# Reshaping a nanobody against ribosomal protein bS16

The starting design was a 126-residue nanobody modelled against a strand near the N-terminus of its target, the small ribosomal subunit protein bS16 from Termititenax.

Target sequence: MRYFVEVKFVSVKIKLKRTGKKHQPYYRVIAIDSRKALSSGEYLDNLGFYNPAVKPAAFQVDVEKLQKWQKNGALPSERVAKLLKKAGI

Starting binder: EVQLVESGGGLVQAGDSLRLSCTASGRTSGTDIMAWFRQAPGKEREFVSVISTILSATDYADSVRGRFSISADSAKNTVYLQMNSLKPEDTAVYYCAVLTIVGIRGDTYKLEVDHWGQGTQVTVSS

Predicted complex (target, then binder):
């Protein structure tokens, strides 16, 4: 018999946080509590980066960290999900 | 394969406290979410408490909220259930479990039990 339970935890998202200069976008890939604003500066973990200003665009994530967060319920934003798919992750 | 061993059960009187332990061994890479369930005679197994060590978050069944406290010692691969103000209705076999997330909606996580321990008996006399 399969057992399920629904519980209330803090929801964690994997998002892009802009950290570049004005007109020079650079992003950190972060795990963050879904209830906090990105502008708060509070996040749980840094997973990598995305630099769309270089050619080809650079995208790098720590796969071990990513897998651990996803196993624990972190969901990527739409932008991160697309980047992960393109990277074959 | 992960192995879960509970300990700390026993016979106590109403109002007493008891602390259960659950130690994970073997393949422990999947033990970030661990829970306690209990099964009283003639009843279905029911959820008691859960902890996520990655999220640093806990939850409890309403029947034990405020009386029971779950904690973890990650260095020892051990999860504890501190049971205070015990009542005869807390009498049950208590099972440790490893859980996997199978859905998320807002702050609500749907978890599925992946592995069970063998259980430890807690008996609370009046």
């Amino acid at each position: 018999m399969r057992y399920f339970v629904e519980v209330k935890f803090v929801s964690v998202k994997i998002k892009l946080k802009r950290t570049g200069k004005k007109h020079q976008p650079y992003y950190r890939v972060i795990a963050i509590d879904s209830r906090k604003a990105l502008s708060s500066g509070e996040y749980l973990d840094n997973l990598g980066f995305y630099n769309p200003a270089v050619k080809p665009a650079a995208f790098q994530v720590d796969v071990e960290k990513l897998q651990k967060w996803q196993k624990n319920g972190a969901l990527p934003s739409e932008r991160v999900a697309k980047l992960l798919k393109k990277a074959g992750i | 394969e992960v192995q879960l061993v509970e300990s700390g059960g026993g016979l106590v009187q109403a109002g007493d406290s008891l602390r259960l332990s659950c130690t994970a061994s073997g393949r422990t890479s999947g033990t970030d979410i661990m829970a306690w369930f209990r099964q009283a005679p003639g009843k279905e197994r029911e959820f008691v408490s859960v902890i996520s060590t990655i999220l640093s978050a806990t939850d409890y069944a309403d029947s034990v909220r405020g009386r029971f406290s779950i904690s973890a010692d990650s260095a020892k691969n051990t999860v504890y259930l501190q049971m205070n103000s015990l009542k005869p209705e807390d009498t049950a076999v208590y099972y440790c479990a490893v859980l996997t997330i199978v859905g998320i909606r807002g702050d609500t996580y749907k978890l599925e039990v992946d592995h069970w321990g063998q259980g430890t008996q807690v008996t609370v006399s009046s």

Numbering is sequential along each chain and follows no antibody scheme. Residues belong to the binder unless identified as the target's.

CDR3 ran alongside the target strand, with V113, L111, Y109 and D107 pairing backbone to backbone with target Y3, V5, V7 and F9, respectively. Framework residues covered target Y3, V5 and V7, CDR2 gathered around target F9, and E112 formed a salt bridge with target R2. All structures and outcomes here were computed, and none was confirmed by experiment.

## Step 1: A57F and T58M

Together, A57F and T58M were predicted to weaken binding. In CDR2, A57 had rested against target F9, while T58 only grazed target K8 and F9. The variant could not be placed reliably, so its contacts offered no explanation. A phenylalanine may have been too bulky here, and both swaps were dropped.

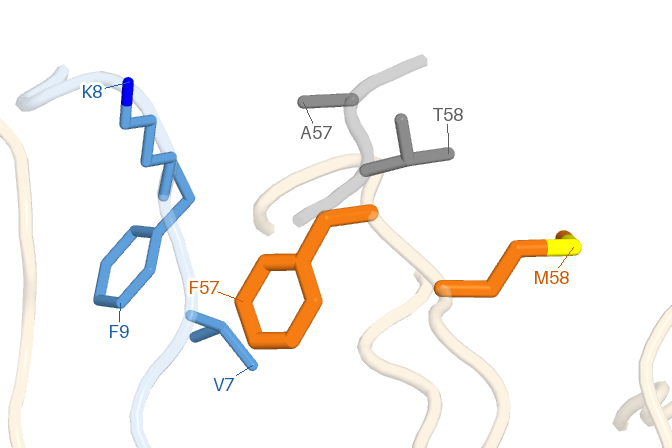
A57F and T58M near target V7, K8 and F9, with old side chains in gray, new ones in orange and target residues in blue. These views use one predicted model apiece and draw its polar contacts as dashes; the text counts only contacts that most of the models share.

## Step 2: S52N

The S52N swap boosted predicted affinity for the target. Asparagine kept serine's contact with target F9 and added a hydrogen bond to N72, in a target helix. Nearby, L55 gained contacts with target V10, W69 and N72. The longer polar side chain probably helped CDR2 engage the helix as well as the loop. S52N was carried forward.

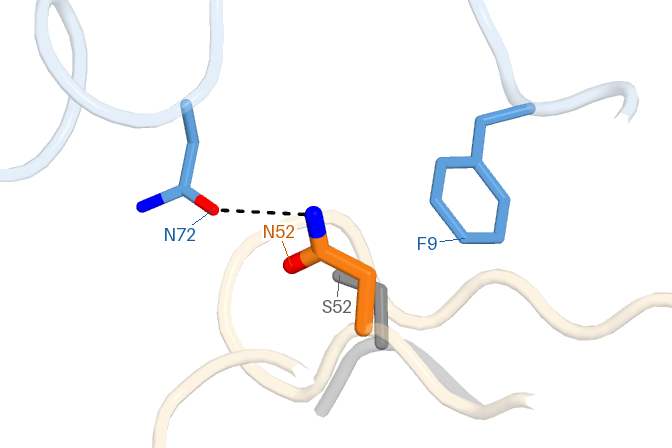
S52N beside target F9 and N72.

## Step 3: Y109E

Y109E brought a steep decline in predicted affinity from the best design so far. Besides pairing with target V7, the tyrosine had lain against target F9 and hydrogen-bonded to the backbone of target V10 and N72. No dependable pose emerged with glutamate, whose charge plausibly suited the aromatic neighbour poorly. Y109 was retained.

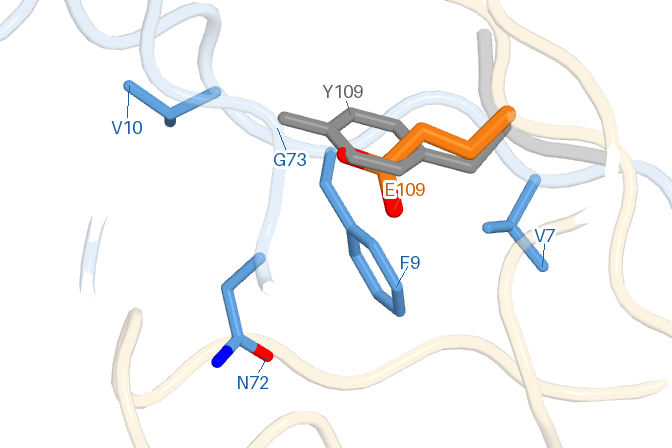
Y109E among target V7, F9, V10 and N72.

## Step 4: A57S and T108R

Modelled binding after A57S and T108R was better than that of the best design so far. S57 still touched target F9 and now reached target V10, hydrogen-bonding to its backbone, while L55 and Y109 gave up their contacts with that residue. R108 lay against target E6, as threonine had.

A small hydroxyl-bearing side chain suits an exposed backbone, and a positive charge suits an acidic neighbour, so either swap could have helped. Both were kept.

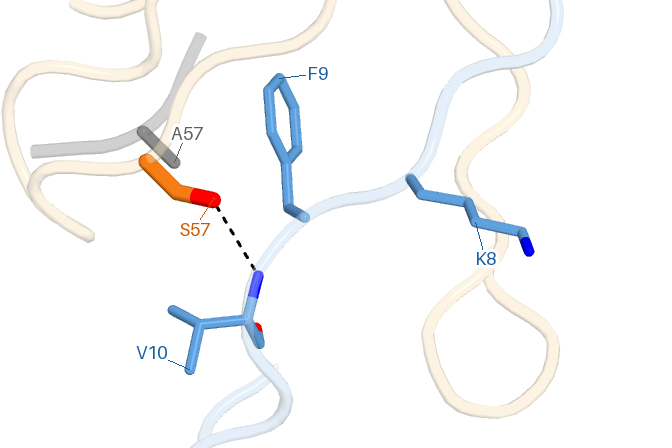
A57S beside target K8, F9 and V10.

## Step 5: D32Y and E112V

After D32Y and E112V, computed binding was weaker. Y32 made fuller contact with target N72 than aspartate had. V112 touched target R2 and F4 but could not reproduce glutamate's salt bridge with the arginine. Losing that charge pair was a likely cost, although D32Y may have contributed. Neither swap was adopted.

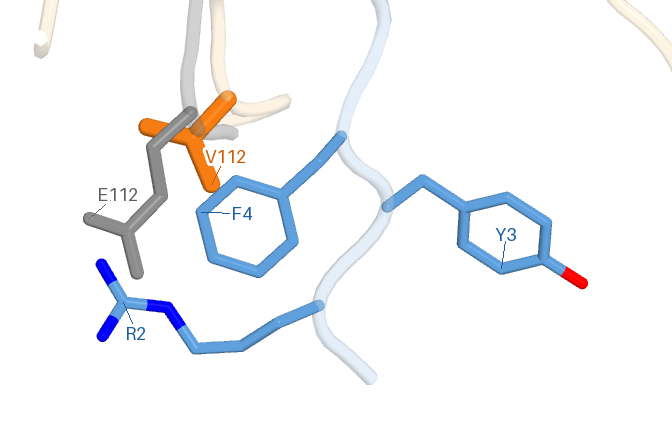
E112V next to target R2, Y3 and F4.

## Step 6: L55I and Y109L

Relative to the best design so far, L55I and Y109L made the predicted interaction much weaker. I55 gained target V10 but lost target N72. L109 preserved the pairing with target V7 and the contact with target F9, yet lacked tyrosine's hydrogen bond to the target N72 backbone. D107 also lost its pairing with target F9. Hydrophobic character alone apparently did not preserve the fit, and the pair was discarded.

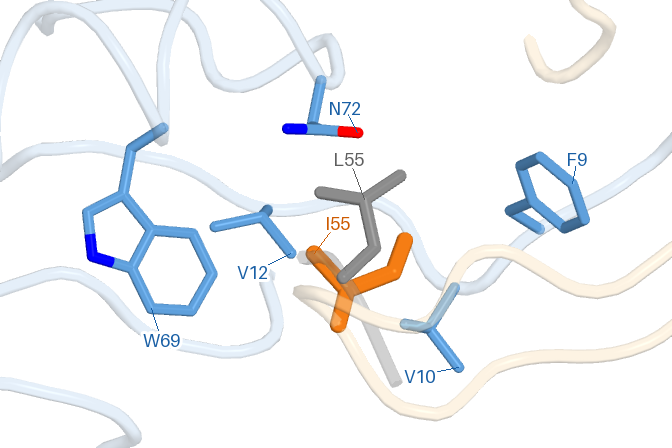
L55I among target F9, V10, V12, W69 and N72.

## Step 7: L111Y

L111Y was predicted to weaken binding. Leucine had nestled against target V5, V7 and F9. Tyrosine kept the backbone pairing with target V5 but no longer packed against it, and F47 and V50 lost contact with target V7. Despite new contacts elsewhere, the larger ring seemed to disturb a closely fitted hydrophobic cluster. Leucine stayed.

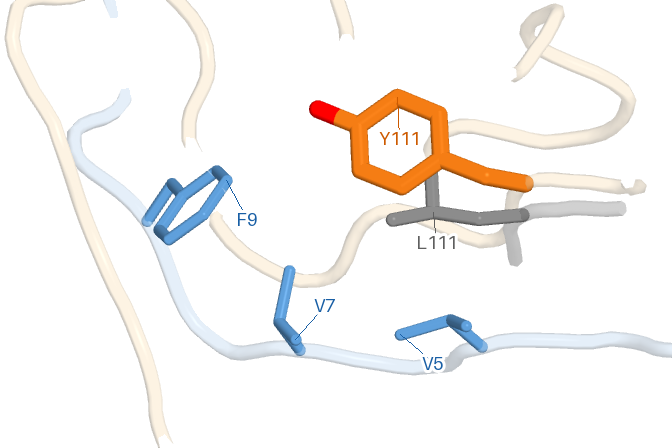
L111Y beside target V5, V7 and F9.

## Step 8: D107G and Y109L

The D107G and Y109L swaps severely compromised predicted affinity. The original residues had paired with the backbone of target F9 and V7, respectively, but the variant's position was too uncertain to read. Glycine may have loosened CDR3, although Y109L had already figured in a large loss without it. Both were set aside.

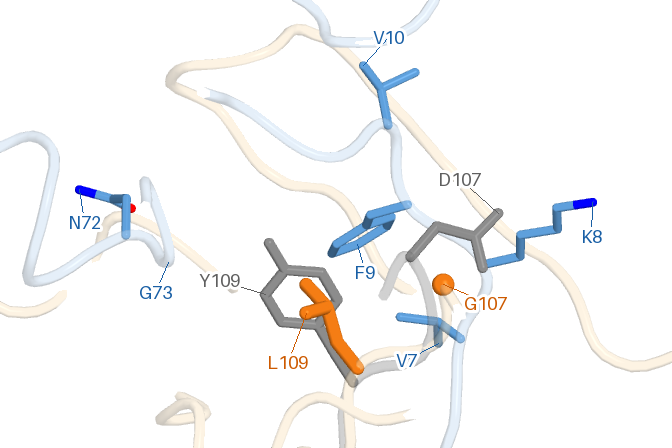
D107G and Y109L near target V7, K8, F9 and N72.

## Step 9: I33L and L111A

With I33L and L111A, computed affinity declined from that of the best design so far. L33 made firmer contact with target F9. A111 retained its backbone bond to target V5 but lost the packing against target V5, V7 and F9. Taken with step 7, this suggested a space that alanine underfilled and tyrosine overfilled. The swaps were not kept.

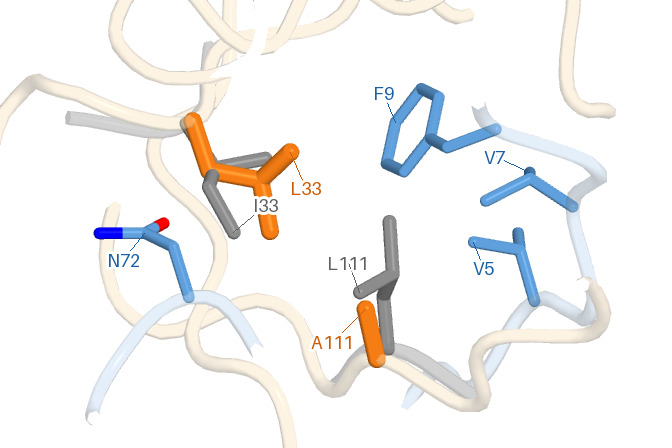
I33L and L111A with target V5, V7, F9 and N72.

## Step 10: N52S and V102F

Predicted binding after N52S and V102F was worse than that of the best design so far. Returning to serine removed the hydrogen bond to target N72, and L55 lost that residue too. F102 touched target F4, just as valine had. The result agreed with step 2, though it did not isolate the reversion. N52 and V102 remained.

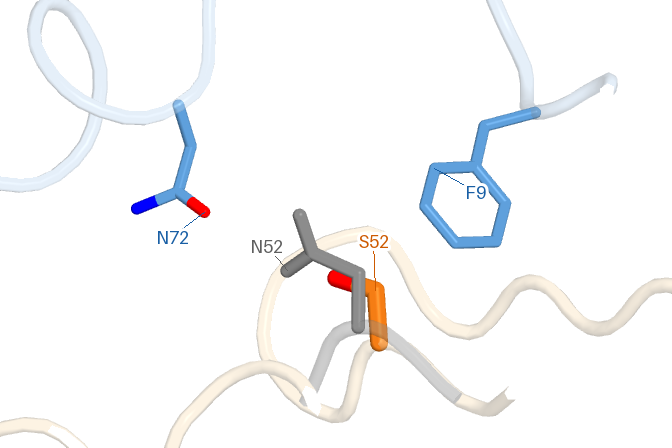
N52S beside target F9 and N72.

## Step 11: N52W and R108Y

After N52W and R108Y, modelled binding was far weaker. W52 touched target F9 without bonding to target N72. Meanwhile L55 lost target F9, and Y109 lost its bond to the target N72 backbone. Y108 added a contact with target K8 but removed the positive charge beside target E6. Crowding by tryptophan was one plausible cause, and both swaps were rejected.

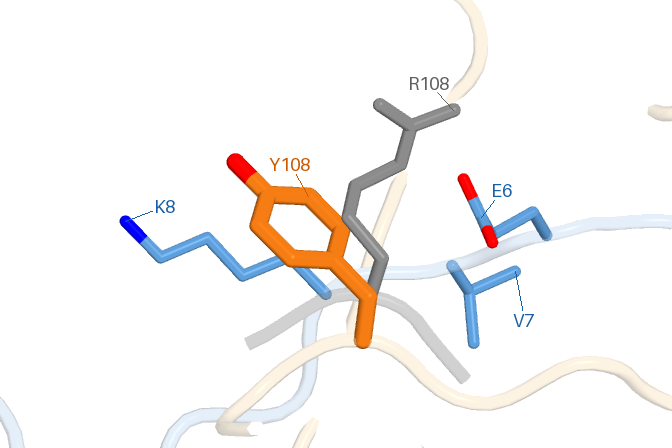
R108Y alongside target E6, V7 and K8.

## Step 12: V50M and Y109F

Compared with the best design so far, V50M and Y109F made the computed interaction much weaker. M50 kept valine's contacts with target V7 and F9, but L111 lost target F9. F109 retained the strand pairing and ring contact, while the bond to the target N72 backbone disappeared. The missing hydroxyl, the longer methionine or both could have been responsible, and neither swap went forward.

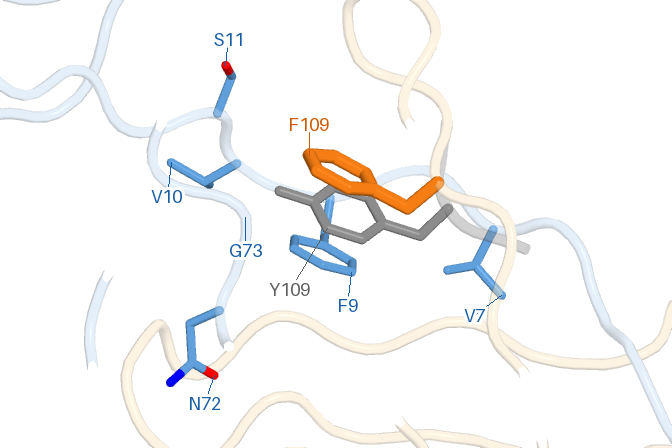
Y109F among target V7, F9, V10 and N72.

## Step 13: N52D and Y109N

N52D and Y109N were predicted to weaken binding greatly. Both original residues had linked target F9 with target N72, and the variant found no trustworthy pose. Aspartate cannot donate a side-chain hydrogen bond as asparagine does, and N109 lacked a ring, so both links may have suffered. The pair was dropped.

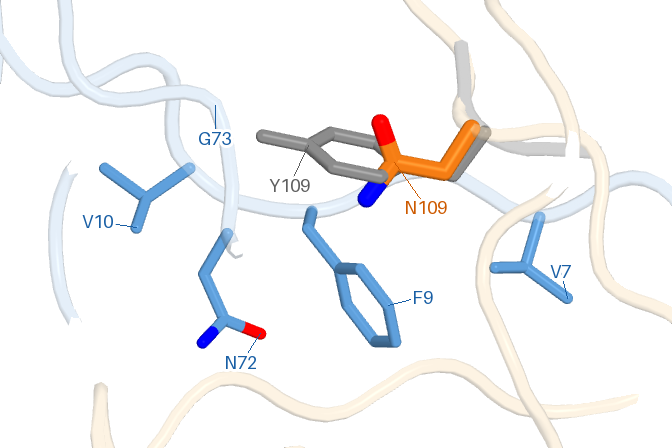
Y109N near target V7, F9, V10 and N72, with the variant laid onto the earlier design's pose.

## Step 14: I54V and S56R

The I54V and S56R swaps raised predicted affinity. V54 touched the same target helix residues as isoleucine: K68, W69 and N72. S56 had made no consistent contact, whereas R56 hydrogen-bonded to the backbone of target L44. Arginine's long reach offered the more obvious explanation, although the swaps were tested together. Both were carried forward.

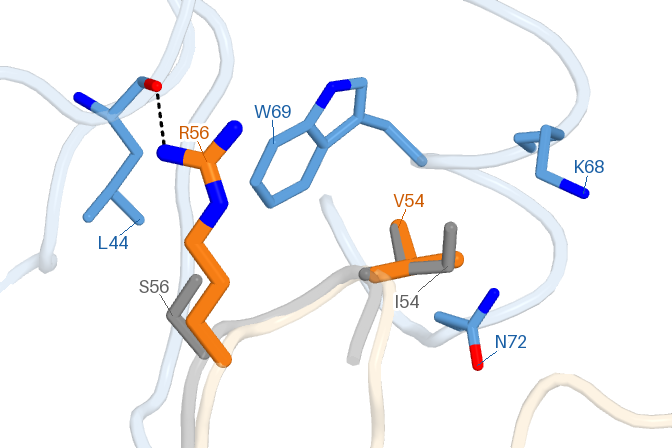
I54V and S56R with target L44, K68, W69 and N72.

## Step 15: S57N

S57N produced a decline in computed affinity from the best design so far. Like serine, asparagine touched target F9 and V10 and bonded to the latter's backbone, so the contacts did not explain the difference. Step 1 was also consistent with a preference for small residues here. Serine was retained.

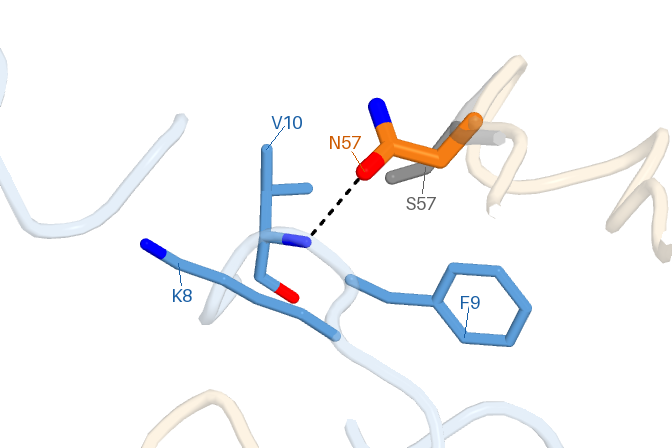
S57N beside target K8, F9 and V10.

## Step 16: S29D and V54I

Predicted binding after S29D and V54I was on par with that of the best design so far. Position 29 had no lasting contact in either form, and isoleucine met target K68, W69 and N72 as valine had. This tolerance pointed toward S56R as the likelier source of the gain in step 14. Neither swap was adopted.

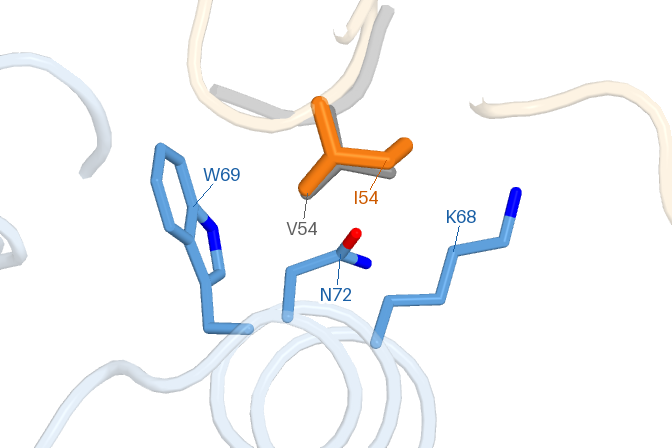
V54I next to target K68, W69 and N72.

## Step 17: I104V

After I104V, modelled binding was about the same. Both side chains merely brushed target G73. Y109 lost its bond to the target N72 backbone without evident cost, a caution against explaining tyrosine's importance by that bond alone. I104 stayed.

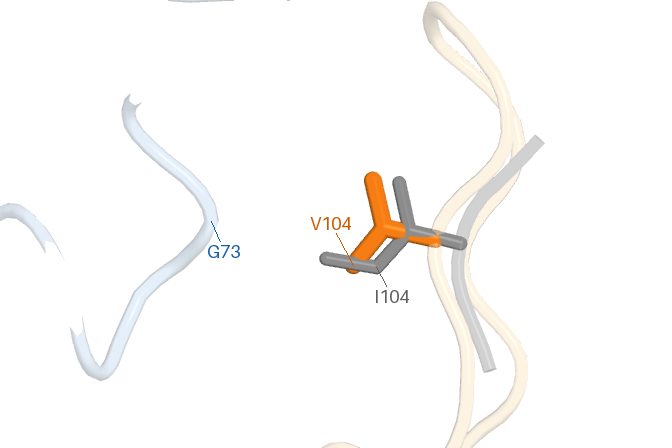
I104V near target G73.

## Step 18: I33V and L55E

Relative to the best design so far, I33V and L55E made the predicted interaction far weaker. Position 33 remained peripheral. L55 had sat among target F9, V12, W69 and N72, whereas E55 only skimmed target S11. The binder shifted, N52 lost its bond to target N72, and V54 left target K68 and W69. The cost of burying a charge in a largely hydrophobic site probably drove the movement. Both swaps were discarded.

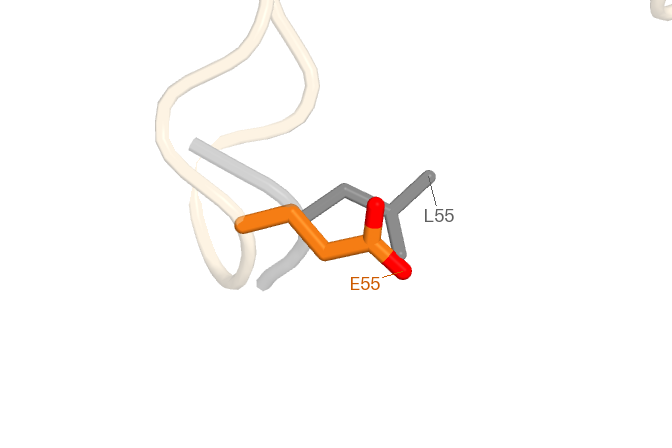
L55E with the old binder laid onto the new pose and no target residue close enough to be drawn.

## The final design and what the target favors

The best design overall came from step 14 and carried S52N, I54V, S56R, A57S and T108R. Its predicted binding was far better than that of the starting design, and its interface was modelled with confidence.

Final binder: EVQLVESGGGLVQAGDSLRLSCTASGRTSGTDIMAWFRQAPGKEREFVSVINTVLRSTDYADSVRGRFSISADSAKNTVYLQMNSLKPEDTAVYYCAVLTIVGIRGDRYKLEVDHWGQGTQVTVSS

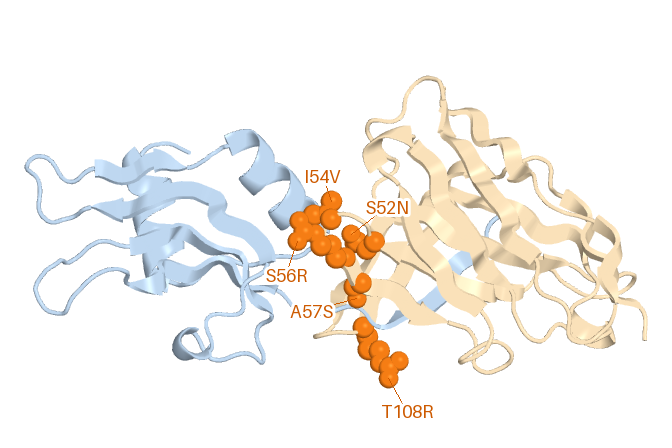
The final complex, with the target in pale blue, the binder in pale orange and side chains that differ from the start as orange spheres.

The predictions favor a binder whose CDR3 pairs with the target backbone from Y3 to F9 and covers the hydrophobic side chains there. That surface appears to want leucine at binder position 111 and, above all, tyrosine at 109. Every variant lacking Y109 fared far worse, although only glutamate was tested alone. Charges that complement the strand also appear suitable, with E112 facing target R2 and R108 beside target E6.

In CDR2, the predictions favor reaching beyond the strand: asparagine at 52 for target N72, valine or isoleucine at 54 against the helix, leucine at 55 among target F9, V12 and W69, arginine at 56 for the target L44 backbone, and a small serine at 57 for target V10. They argue against acidic residues at 55 or 109, bulky rings at 52 or 57, and either enlarging or shrinking L111. Preferences drawn from paired swaps remain less certain than those tested singly.